Side-chain choices in a minibinder against a Rhodospirillales DUF3572 family protein

The surface covered by the binder was mostly one helix of the target, a DUF3572 family protein from Rhodospirillales, along with the loop leading into it and nearby patches from later in the chain. It mixed aliphatic side chains with a histidine, small polar residues and several charges.

Target sequence: MPPKIPKLGREGAETLALHAVSVIVADDELLTQFMSFTGSGADELRTRITDPDFLGAVLDFVLESDITVEKVAQAAGVALETILIARSQLPGMQVDWTP

Starting binder, 82 residues: MSEEEVEKEKIEDAKEVKLMEKYVGPEKAINFALAFILRRNVRRMAEETSDPEKKEVLLILFKIFSEIIARYRKELEEAKAQ

All structures and binding outcomes here were predicted by computer, and none was measured.

At the start, the binder's second helix lay against target Thr15, Leu16, His19 and Ser22, while its third ran from target Asp28 and Val25 past Ile49 to Glu11. Each mutant was made from the best design so far, the incumbent, and compared with it.

By the model's reckoning, Leu34Gly was a far weaker binder than the starting design. Leu34, on the binder's second helix, had rested against target Leu16, and with glycine there the binder could not be placed reliably. Losing that hydrophobic contact, and perhaps some helix stability, was the likely cause.

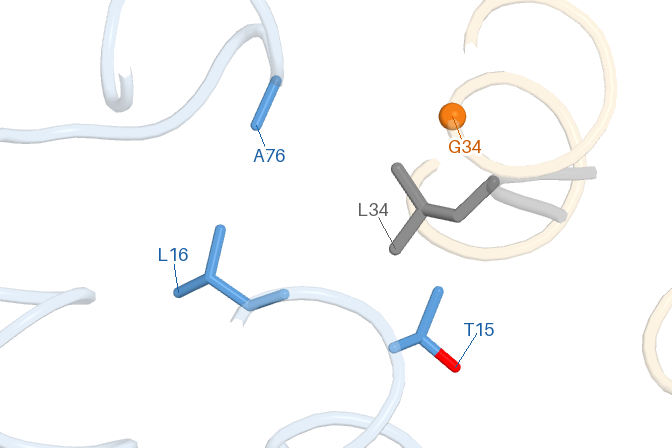
Leu34Gly, with the old side chain in gray, the new residue in orange, and target Thr15, Leu16 and Ala76 in blue. The close-ups each come from a single predicted structure, whose polar contacts are dashed; some don't hold up in repeat predictions, and the text doesn't count them.

Ile60Leu was predicted to enhance affinity and became the incumbent. Both side chains at this third-helix position lay against target Arg46, so the contacts did not explain the gain. Leucine generally suits a helix better than beta-branched isoleucine, which may have contributed.

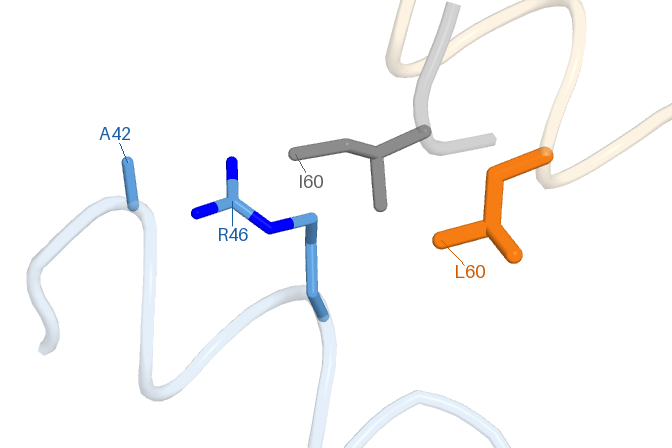
Ile60Leu beside target Ala42 and Arg46.

Asn41Glu was set against the incumbent, and its computed binding was far inferior. From the second helix, Asn41 had hydrogen-bonded to target His19 and the backbone of target Ala75, whereas the mutant gave no trustworthy complex. An amide can donate a hydrogen bond to a backbone carbonyl and a carboxylate cannot, so glutamate probably brought a poorly satisfied charge into the interface.

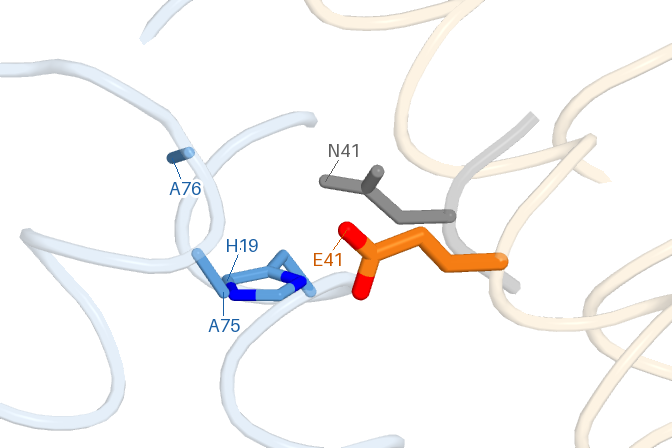
Asn41Glu with target His19, Ala75 and Ala76.

Compared with the incumbent, the binder carrying Val57Tyr showed a large loss of predicted affinity. Val57, on the third helix, had sat against target Val25, and the tyrosine version found no convincing way to dock. The ring may have been too large for a space that suited valine.

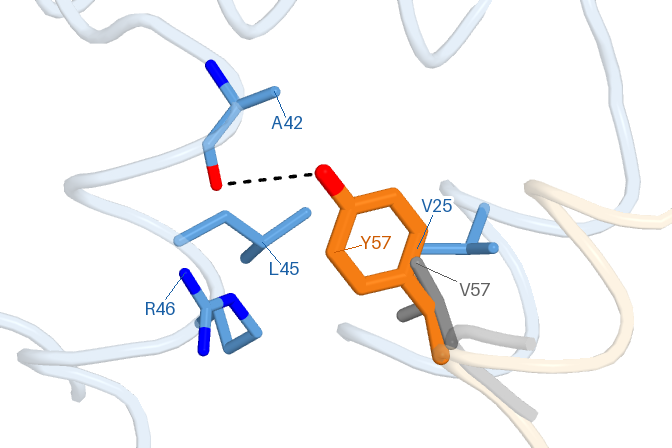
Val57Tyr among target Val25, Ala42, Leu45 and Arg46.

The model judged Tyr72Lys a much weaker binder. Tyr72, late in the third helix, had leaned on target Glu11. Lysine could in principle pair with that glutamate, but no dependable bound structure emerged, suggesting that the broad ring offered something a flexible positive charge could not replace.

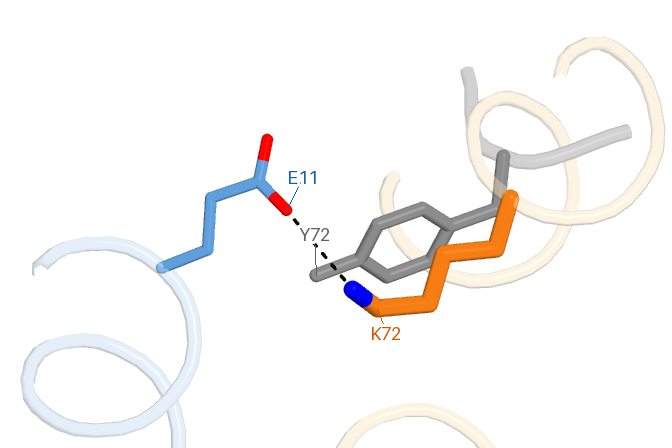
Tyr72Lys next to target Glu11.

Lys54Glu came out of the prediction as strongly affinity-lowering. Near the start of the third helix, Lys54 had touched target Val25 and Ala26 and formed a salt bridge with Asp28. The mutant's position on the target was left uncertain, plausibly because reversing the charge turned that attraction into repulsion.

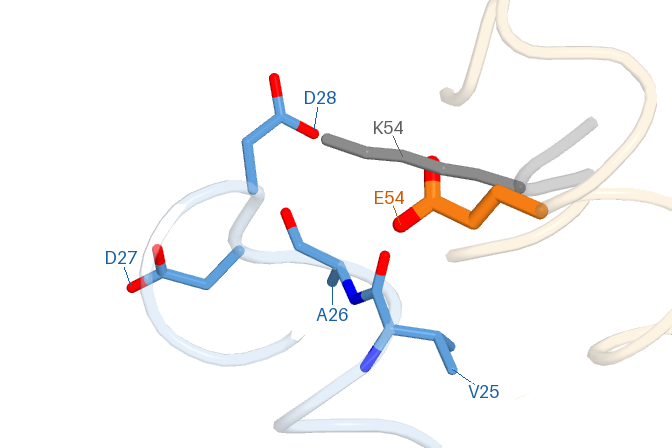
Lys54Glu with target Val25, Ala26, Asp27 and Asp28.

Set against the incumbent, Leu58Phe had superior modelled binding, and it was carried forward with Ile60Leu. Leucine at this third-helix site had reached only target Ser22, while phenylalanine also covered Val25 and Ala26. Elsewhere, binder Leu34 picked up target Thr15, binder Leu38 lost target Leu16, and binder Leu61 lost target Val21. The ring's wider coverage of the target helix probably outweighed those losses.

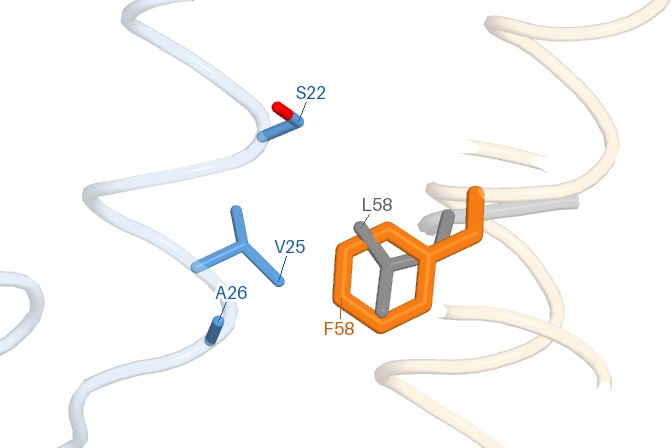
Leu58Phe alongside target Ser22, Val25 and Ala26.

Relative to the new incumbent, Glu27Trp showed a steep drop in computed affinity. Glutamate and tryptophan, early in the second helix, both lay against target Lys7, so the contacts offered no clear reason. Possibly a bulky aromatic group fitted this end of the interface less well than a flexible, water-compatible side chain.

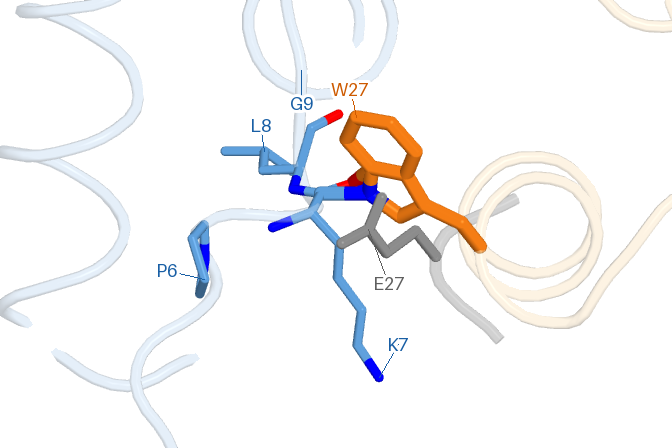
Glu27Trp near target Pro6, Lys7, Leu8 and Gly9.

In the model's estimate, Ile30His was a stronger binder, and it joined the retained substitutions. Ile30, on the second helix, had made no consistent contact with the target, and histidine only grazed target Leu8. So light a touch hardly explained the gain, although a more polar residue may have suited the rim of the interface.

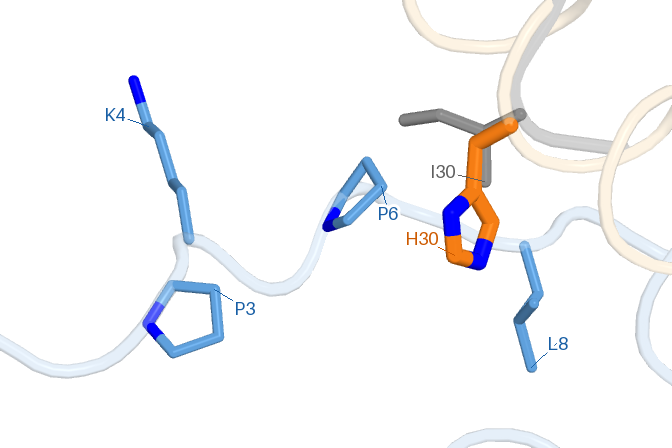
Ile30His with target Pro3, Lys4, Pro6 and Leu8.

Leu61Trp was predicted to lower affinity severely. Leu61, on the third helix, had nestled among target Leu18, Ser22 and Ile49, and the model could not settle on a bound arrangement for the mutant. The indole most likely overfilled a space that leucine already occupied well.

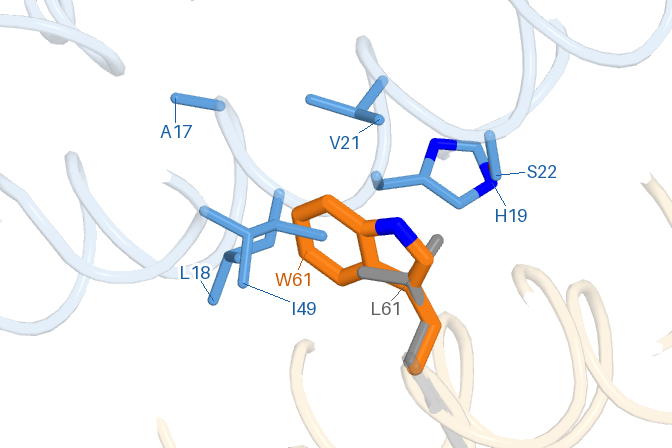
Leu61Trp laid onto the earlier design's pose, with target Leu18, His19, Val21, Ser22 and Ile49.

When Val57Lys was compared with the incumbent, its expected binding was far poorer. Lysine kept valine's contact with target Val25 and also reached Leu45, but binder Leu60 came away from target Ile49. Together with the tyrosine result, this suggested that the site needed a compact nonpolar residue, and that longer reach did not make up for a worse fit.

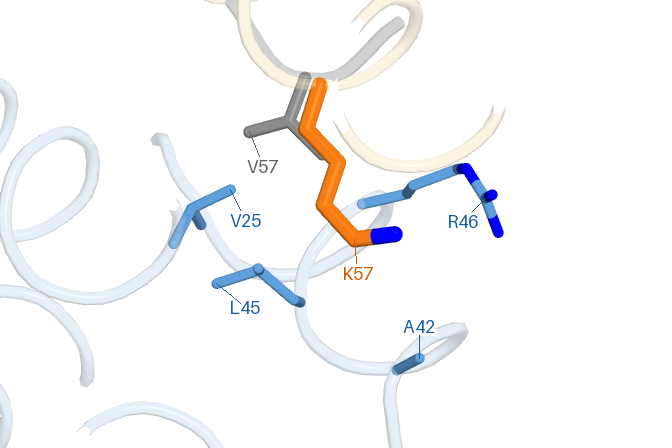
Val57Lys among target Val25, Ala42, Leu45 and Arg46.

The binder carrying Leu38Gly showed a gain in predicted affinity and took over as incumbent. Leu38, on the second helix, had contacted target Thr15, Leu16, His19 and Ala76, whereas glycine made a backbone hydrogen bond to His19. Binder Leu34 gained its own backbone hydrogen bond to that histidine and a contact with target Ala76, and binder Ile37 settled against the histidine too. Removing the side chain apparently let the helix approach more closely. The same substitution had been very costly at binder position 34, so a leucine's contacts alone did not show whether it was helping.

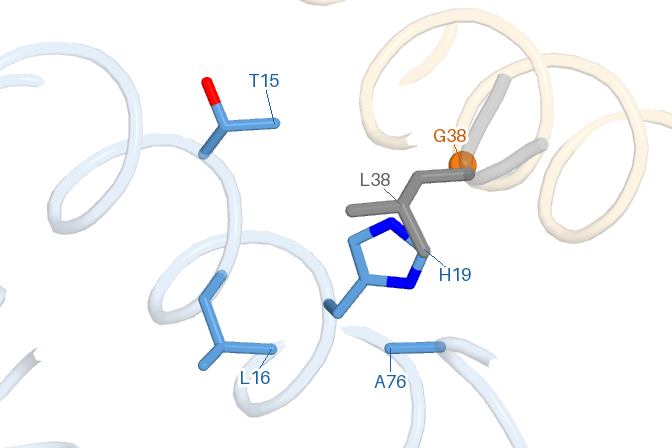
Leu38Gly with target Thr15, Leu16, His19 and Ala76.

As the model saw it, Glu27Arg was about as good a binder as the incumbent, and glutamate stayed. Both residues lay against target Lys7 and Leu8. Tolerance of a charge reversal beside a lysine implied that the sign of the charge mattered little, and that either flexible polar chain could serve where tryptophan had not.

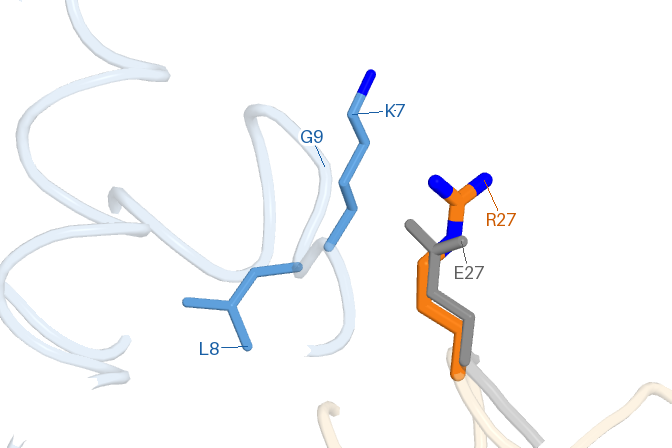
Glu27Arg near target Lys7, Leu8 and Gly9.

Phe58Tyr was predicted to preserve affinity and was not adopted. Tyrosine still covered target Val25 and Ala26 but no longer met Ser22, and binder Lys54 lost a hydrogen bond to the backbone of target Val25. The shared feature, an aromatic ring over target Val25 and Ala26, seemed to be what counted.

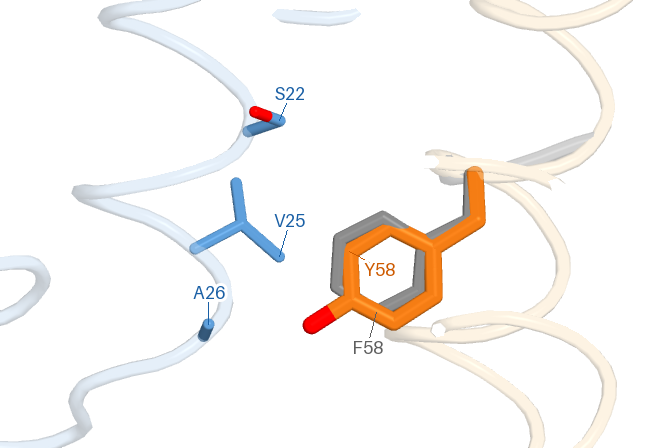
Phe58Tyr alongside target Ser22, Val25 and Ala26.

Asn31Gln was weighed against the incumbent, and its modelled binding was essentially indistinguishable, so asparagine remained. Either amide at this second-helix position hydrogen-bonded to the backbone of target Leu8 and rested on Gly12. The extra methylene was apparently accommodated, although binder Leu34 lost touch with target Ala76.

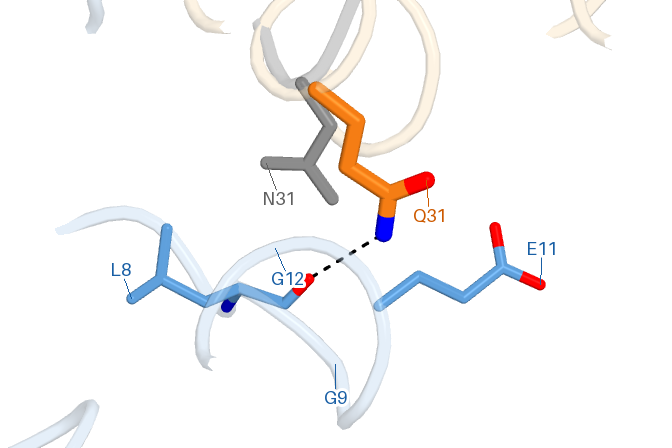
Asn31Gln with target Leu8, Gly9, Glu11 and Gly12.

In comparison with the incumbent, Phe65His showed no real change in computed affinity and was not kept. Phe65, on the third helix, had spanned target Thr15, Leu18 and His19, while histidine touched only Leu18. A smaller ring holding that contact may have been enough.

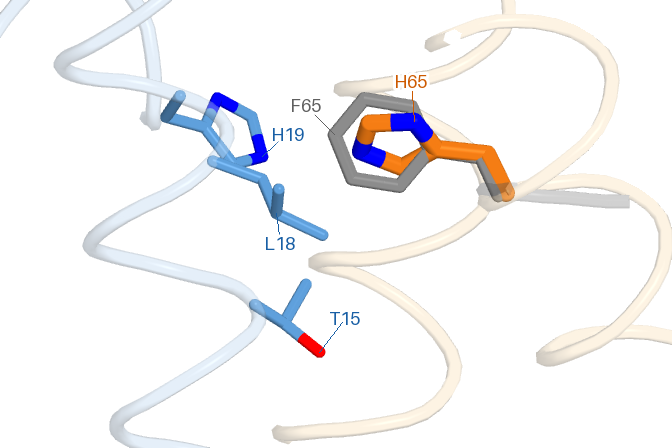
Phe65His beside target Thr15, Leu18 and His19.

The best design overall was Ile30His+Leu38Gly+Leu58Phe+Ile60Leu, which was predicted to bind far better than the start and had a confidently modelled interface.

Final sequence: MSEEEVEKEKIEDAKEVKLMEKYVGPEKAHNFALAFIGRRNVRRMAEETSDPEKKEVFLLLFKIFSEIIARYRKELEEAKAQ

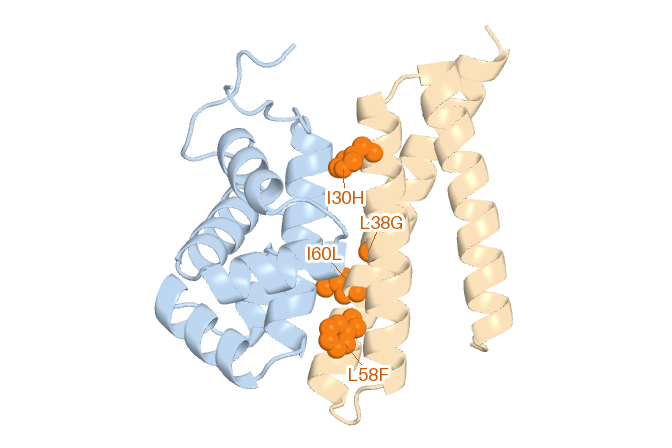
The final complex, with the target in pale blue, the binder in pale orange, and side chains that differ from the start as orange spheres.

Taken together, the predictions favored a second helix lying close against target His19, with glycine at binder position 38 to make room, leucine at 34 for hydrophobic packing, and asparagine at 41 to hydrogen-bond to the backbone of target Ala75. Toward the target's Lys7 and Leu8 loop, they preferred histidine to isoleucine at binder position 30, and accepted either amide at 31 and either glutamate or arginine at 27.

On the binder's third helix, they favored lysine at 54 opposite target Asp28, compact valine at 57, and an aromatic ring at 58 over target Val25 and Ala26. Leucines suited binder positions 60 and 61 around target Ile49, tyrosine suited 72 against target Glu11, and either phenylalanine or histidine served at 65. The binder changes they argued against were large rings at 27, 57 and 61, acids at 41 and 54, lysine at 57 and 72, and loss of the side chain at 34.